Engineer: The target is a DUF2513 domain-containing protein from Paracoccus: MKLDLDLIRDILLWIEENQSIAHDDIHDIELPGHNDHEVAYHVARLAKAGFVDATLQRVGGTDPGEIFLLYSIHAIEWPGHDLLEHLRDKTAMERAKGLLKAAGVKTLTELFKALQAEGADRLRLYLGGEI

The starting nanobody, numbered sequentially, is: QVKLEESGGGSVQTGGSLRLTCAASGRTSSIKVYGWFRQAPGKEREFVSGISTRDDHTGYADSVKGRFTISRDNAKNTVDLQMNSLKPEDTAIYYCAAISLRFSRDSDQVIFYWGQGTQVTVSS

Analyst: Every structure and outcome here is a computed prediction, with no binding measured.

Engineer: The binder's Asp108, in CDR3, hydrogen-bonds to target Thr55. Hypothetically, would D108V make predicted binding worse or better?

Analyst: Worse, by prediction, so the starting design remains our reference. The mutant finds no reliable docking position, perhaps because this spot needs a polar side chain.

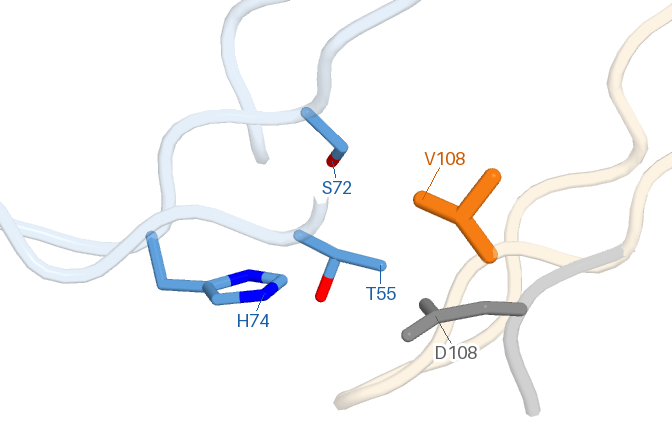
D108V near target Thr55, Ser72 and His74, with the old side chain gray, the new one orange and target residues blue. In every panel, a dashed line is a polar contact in that particular model; a bond that most other predictions lack is treated as absent in the text.

Engineer: Nearby, binder Val110 rests against target Gln57. Does V110F cost us anything?

Analyst: No, it gains a great deal of predicted binding and becomes the reference. Phe110 reaches target Thr55, Gln57, Leu70 and Tyr71, so its broad ring probably covers strand surface that valine leaves exposed.

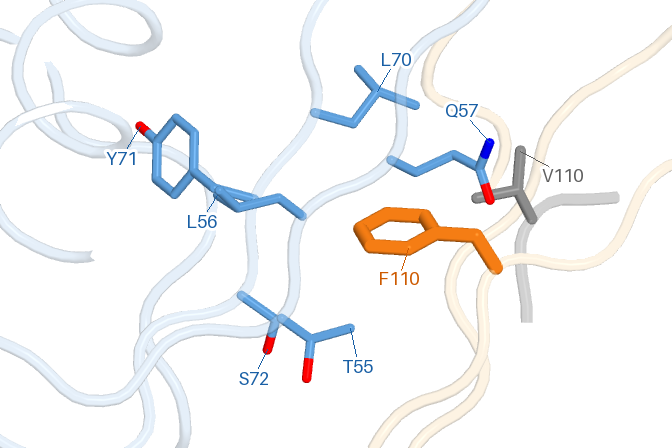
V110F with target Thr55, Gln57, Leu70 and Tyr71.

Engineer: Binder Asp108 now hydrogen-bonds to target Ser72 and touches His74, near Asp25. True or false: D108E strengthens predicted binding.

Analyst: False; predicted binding is essentially unchanged, and we keep aspartate. Glu108 leans against target Asp25 and drops the Ser72 bond, suggesting that polarity matters more than that particular bond.

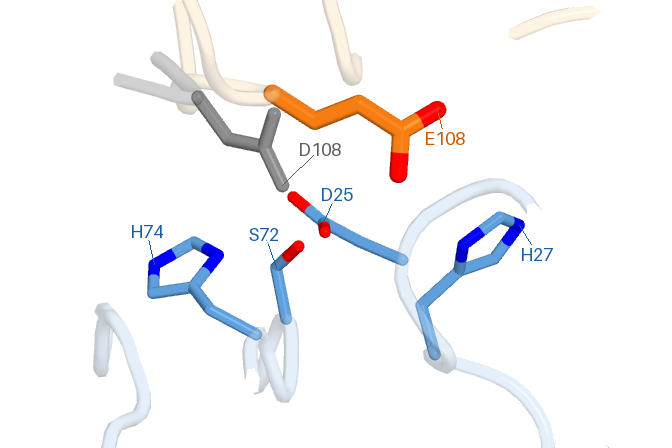
D108E with target Asp25, Ser72 and His74.

Engineer: Binder Arg54, in CDR2, forms salt bridges with target Glu30 and Asp36, while Ile99, in CDR3, touches target Val59 and Leu70. Is R54S/I99A expected to bind less well than the reference?

Analyst: Yes, far weaker binding is predicted, with no dependable placement on the target. Losing charge pairing or hydrophobic bulk could each explain it; this mutant cannot separate them.

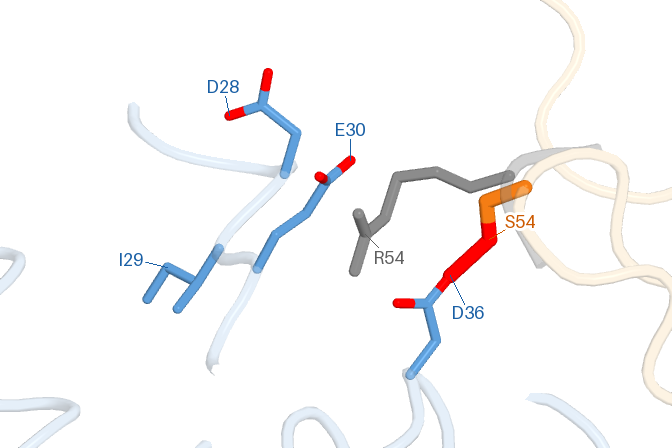
R54S with target Asp28, Ile29, Glu30 and Asp36.

Engineer: Binder His57, in CDR2, lies against target Phe68. Say what H57Y does to the interaction.

Analyst: Nothing notable in the model, so the reference stands. Tyr57 touches target His37 as well as Phe68, but one ring apparently serves about as well as the other.

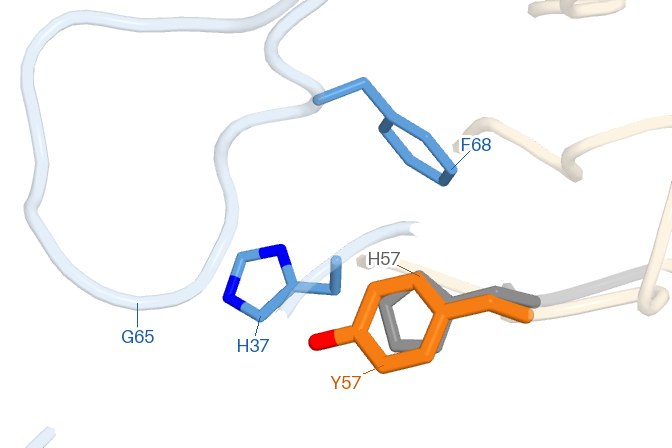
H57Y with target His37 and Phe68.

Engineer: Binder Ser52, also in CDR2, only grazes target Asp36 and Phe68, and His57 still meets Phe68. Would S52F/H57Y be worse or better?

Analyst: Better, in the prediction, and both changes enter the reference. Phe52 nestles among target Asp36, His37, Phe68 and Leu70, while Tyr57 meets Asn35, His37 and Phe68. Since H57Y alone is neutral, the gain probably comes from phenylalanine filling empty space, possibly helped by the tyrosine.

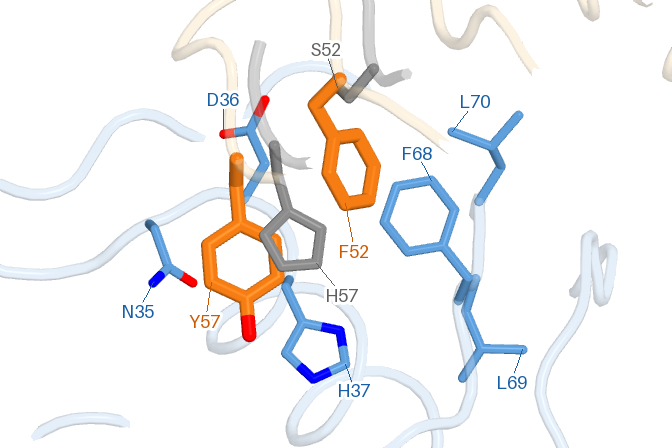
S52F/H57Y with target Asn35, Asp36, His37, Phe68 and Leu70.

Engineer: In the binder's CDR1, Lys32 hydrogen-bonds to target His27's backbone, and Val33 touches target Phe68 and Leu70. Does K32R/V33T cost us anything?

Analyst: Yes, predicted binding is lost, so neither stays. Arg32 retains the backbone bond, but Thr33 loses target Leu70. A hydroxyl may suit that greasy patch poorly, though the arginine could share the blame.

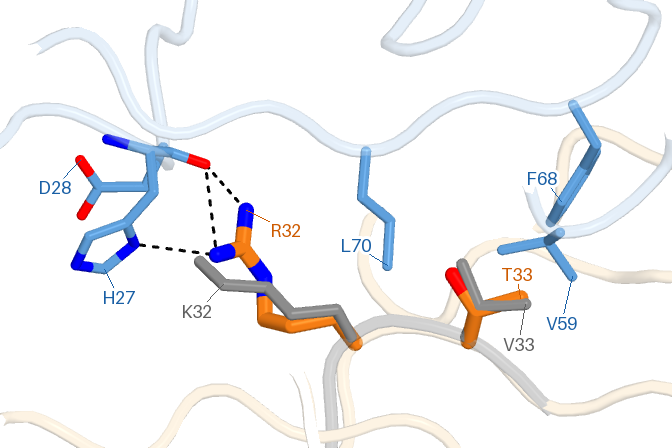
K32R/V33T with target His27, Asp28, Phe68 and Leu70.

Engineer: Back to binder Val33, against target Phe68 and Leu70. True or false: V33L strengthens computed binding.

Analyst: True, modelled binding improves, and this becomes the reference. Leu33 keeps both partners and adds target Val59, its longer reach likely completing a hydrophobic cluster.

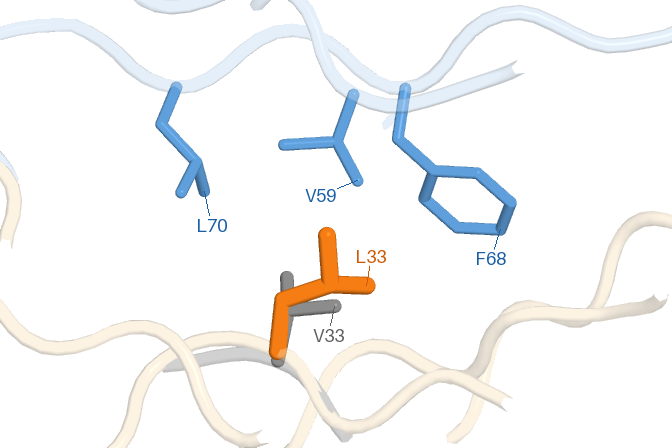
V33L with target Val59, Phe68 and Leu70.

Engineer: Binder Leu33 sits in that cluster, and Phe110 spans target Thr55, Gln57, Leu70 and Tyr71. Is L33I/F110G predicted to bind less well than the reference?

Analyst: Yes, much weaker binding is predicted, and the reference stays. Ile33 keeps leucine's partners, whereas Gly110 makes only a backbone hydrogen bond to target Gln57. The missing ring is the likelier cause, though neither change is isolated.

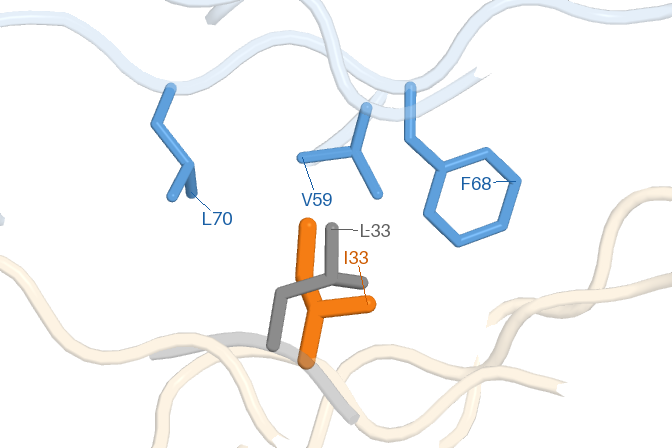
L33I with target Val59, Phe68 and Leu70.

Engineer: Binder Gly50, in CDR2, just brushes target Phe68, and Phe110 covers the same strands. What does G50D/F110H do to the interaction?

Analyst: It loosens it greatly in the model, leaving no trustworthy complex, so both are dropped. A charge beside target Phe68 and a more polar ring near Leu70 are each plausible causes.

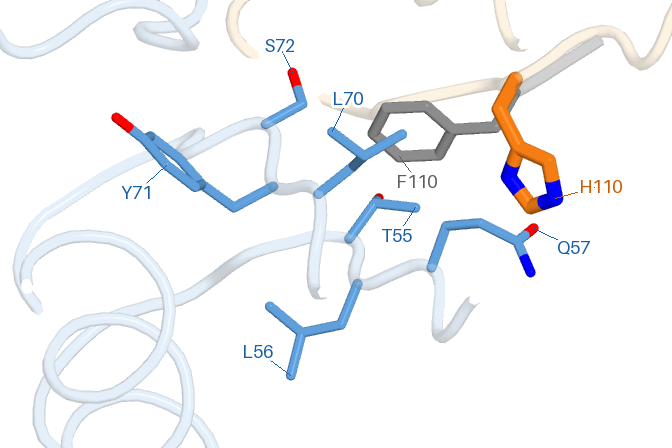
F110H laid onto the reference's pose, with target Thr55, Gln57, Leu70 and Tyr71.

Engineer: Binder Phe52 contacts target Asp36, His37, Phe68 and Leu70. Would F52R make modelled binding worse or better?

Analyst: Far worse, as computed, so phenylalanine stays. Arg52 forms a salt bridge with target Asp36 but abandons the other partners, and binder Asp55 loses its backbone hydrogen bond there. Charge pairing apparently cannot replace nonpolar packing here.

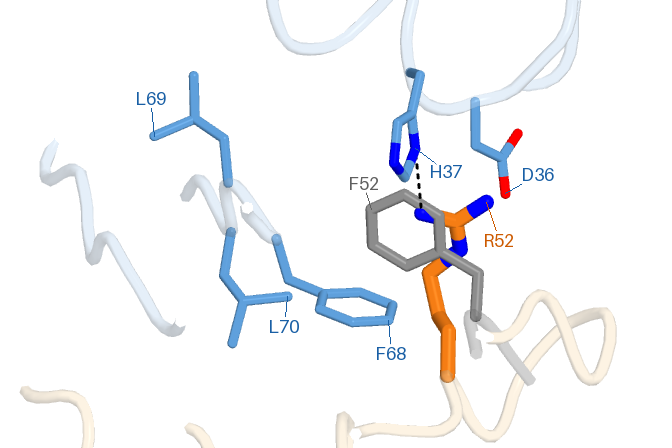
F52R with target Asp36, His37, Phe68 and Leu70.

Engineer: Binder Phe110 still lies across target Thr55, Gln57, Leu70 and Tyr71. Does F110I cost us anything?

Analyst: Yes, a large loss is predicted, and we keep the ring. Ile110 touches only target Gln57, as valine did. Hydrophobicity alone seems insufficient; a branched side chain probably has the wrong shape.

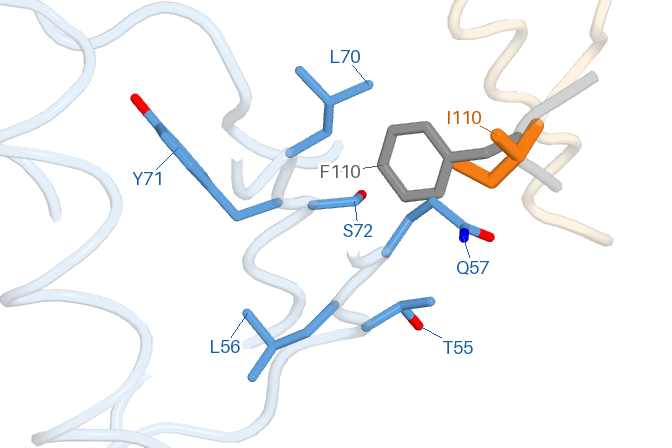
F110I with target Thr55, Gln57, Leu70 and Tyr71.

Engineer: Binder Asp55, in CDR2, hydrogen-bonds to target Asp36's backbone despite their like charges. True or false: D55Y strengthens predicted binding.

Analyst: False; predicted binding gets much weaker, and aspartate stays. Tyr55 rests on target Asn35 and Asp36 without that bond, and binder Arg54 packs less closely against Asp36. The bond may be worth more than relieving the repulsion.

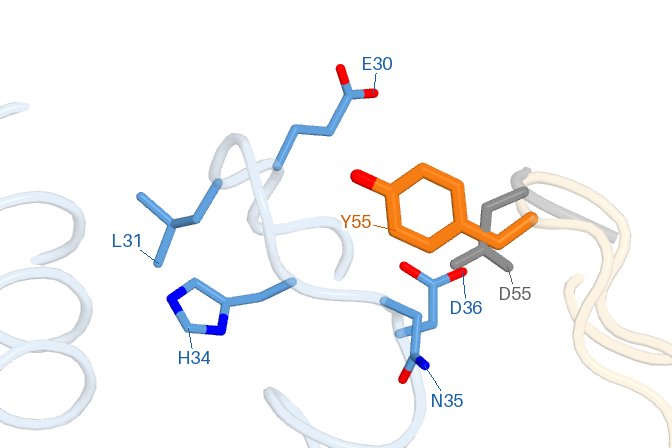
D55Y with target Glu30, Asn35 and Asp36.

Engineer: Binder Gly50 skims target Phe68, which Phe52 contacts along with Asp36, His37 and Leu70. Would G50V/F52M be expected to bind less well?

Analyst: No, comparable binding is expected, so the reference is unchanged. Met52 keeps only target Asp36 and His37, while Val50 takes up Phe68. The pair may share phenylalanine's space-filling job.

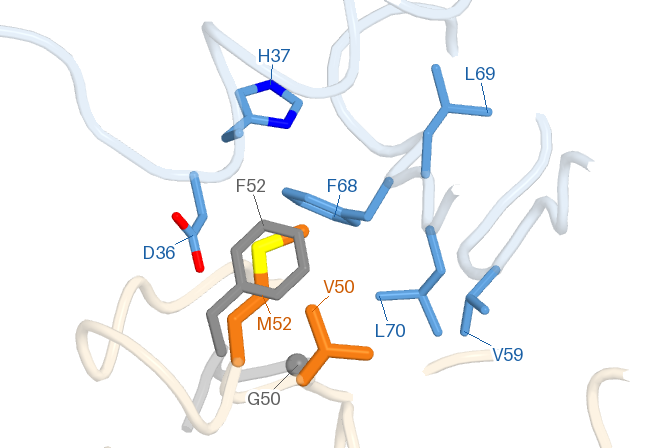
G50V/F52M with target Asp36, His37, Phe68 and Leu70.

Engineer: Binder Tyr57 touches target Asn35, His37 and Phe68. Say what Y57W does.

Analyst: Nothing notable; the modelled interaction holds, and tyrosine stays. Trp57 has the same partners, so the larger ring seems to add little.

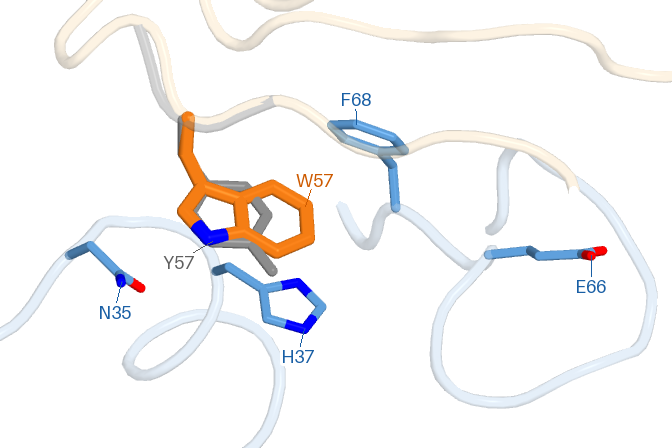
Y57W with target Asn35, His37 and Phe68.

Engineer: Take binder Phe110, on target Thr55, Gln57, Leu70 and Tyr71. Would F110A be worse or better?

Analyst: Worse, by prediction, so it is not kept. Ala110 offers only a backbone hydrogen bond to target Gln57, again suggesting that the ring's coverage matters. The contacts do not explain why alanine suffers less than isoleucine.

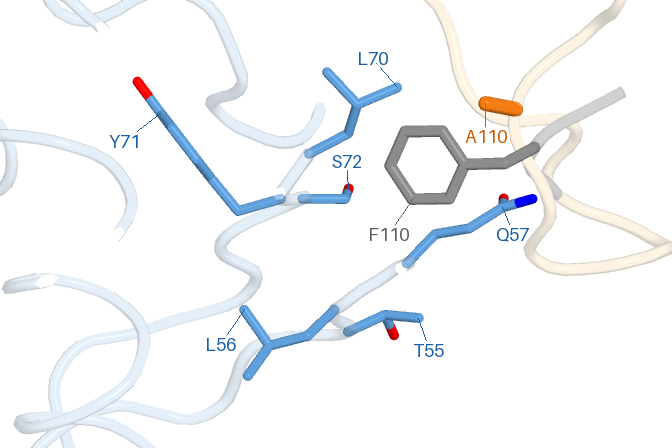
F110A with target Thr55, Gln57, Leu70 and Tyr71.

Engineer: Which design comes out best overall?

Analyst: The one carrying V33L/S52F/H57Y/V110F, with a confidently modelled interface and far better predicted binding than the start: QVKLEESGGGSVQTGGSLRLTCAASGRTSSIKLYGWFRQAPGKEREFVSGIFTRDDYTGYADSVKGRFTISRDNAKNTVDLQMNSLKPEDTAIYYCAAISLRFSRDSDQFIFYWGQGTQVTVSS

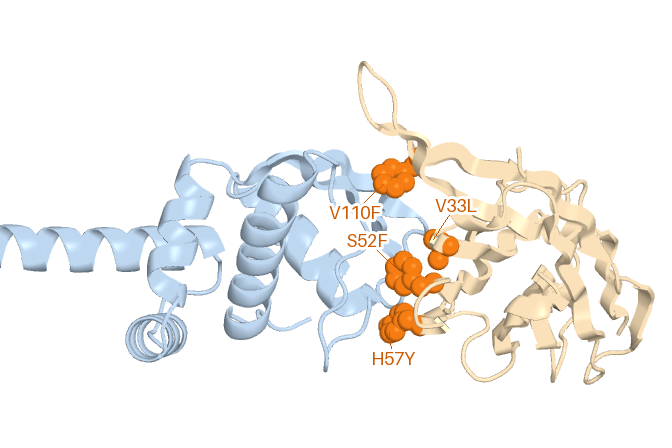
The final complex, with the target pale blue, the binder pale orange and side chains differing from the start as orange spheres.

Engineer: So what does this target want from a binder?

Analyst: The predictions favor nonpolar coverage of its strands around Val59, Phe68 and Leu70. On the binder, that means phenylalanine at 110, leucine at 33 and phenylalanine at 52, although Val50 with Met52 does about as well. Position 57 accepts each aromatic tried.

Around that core, they favor keeping binder Asp55 for its bond to target Asp36's backbone, and an acidic residue rather than valine at 108. Binder Arg54, paired with target Glu30 and Asp36, and Ile99 look worth keeping, though they are only changed together.

They argue against small or branched residues at 110, arginine at 52 and tyrosine at 55. Less certainly, since the evidence comes from paired changes, they disfavor polar substitutions at 33, 50 and 110.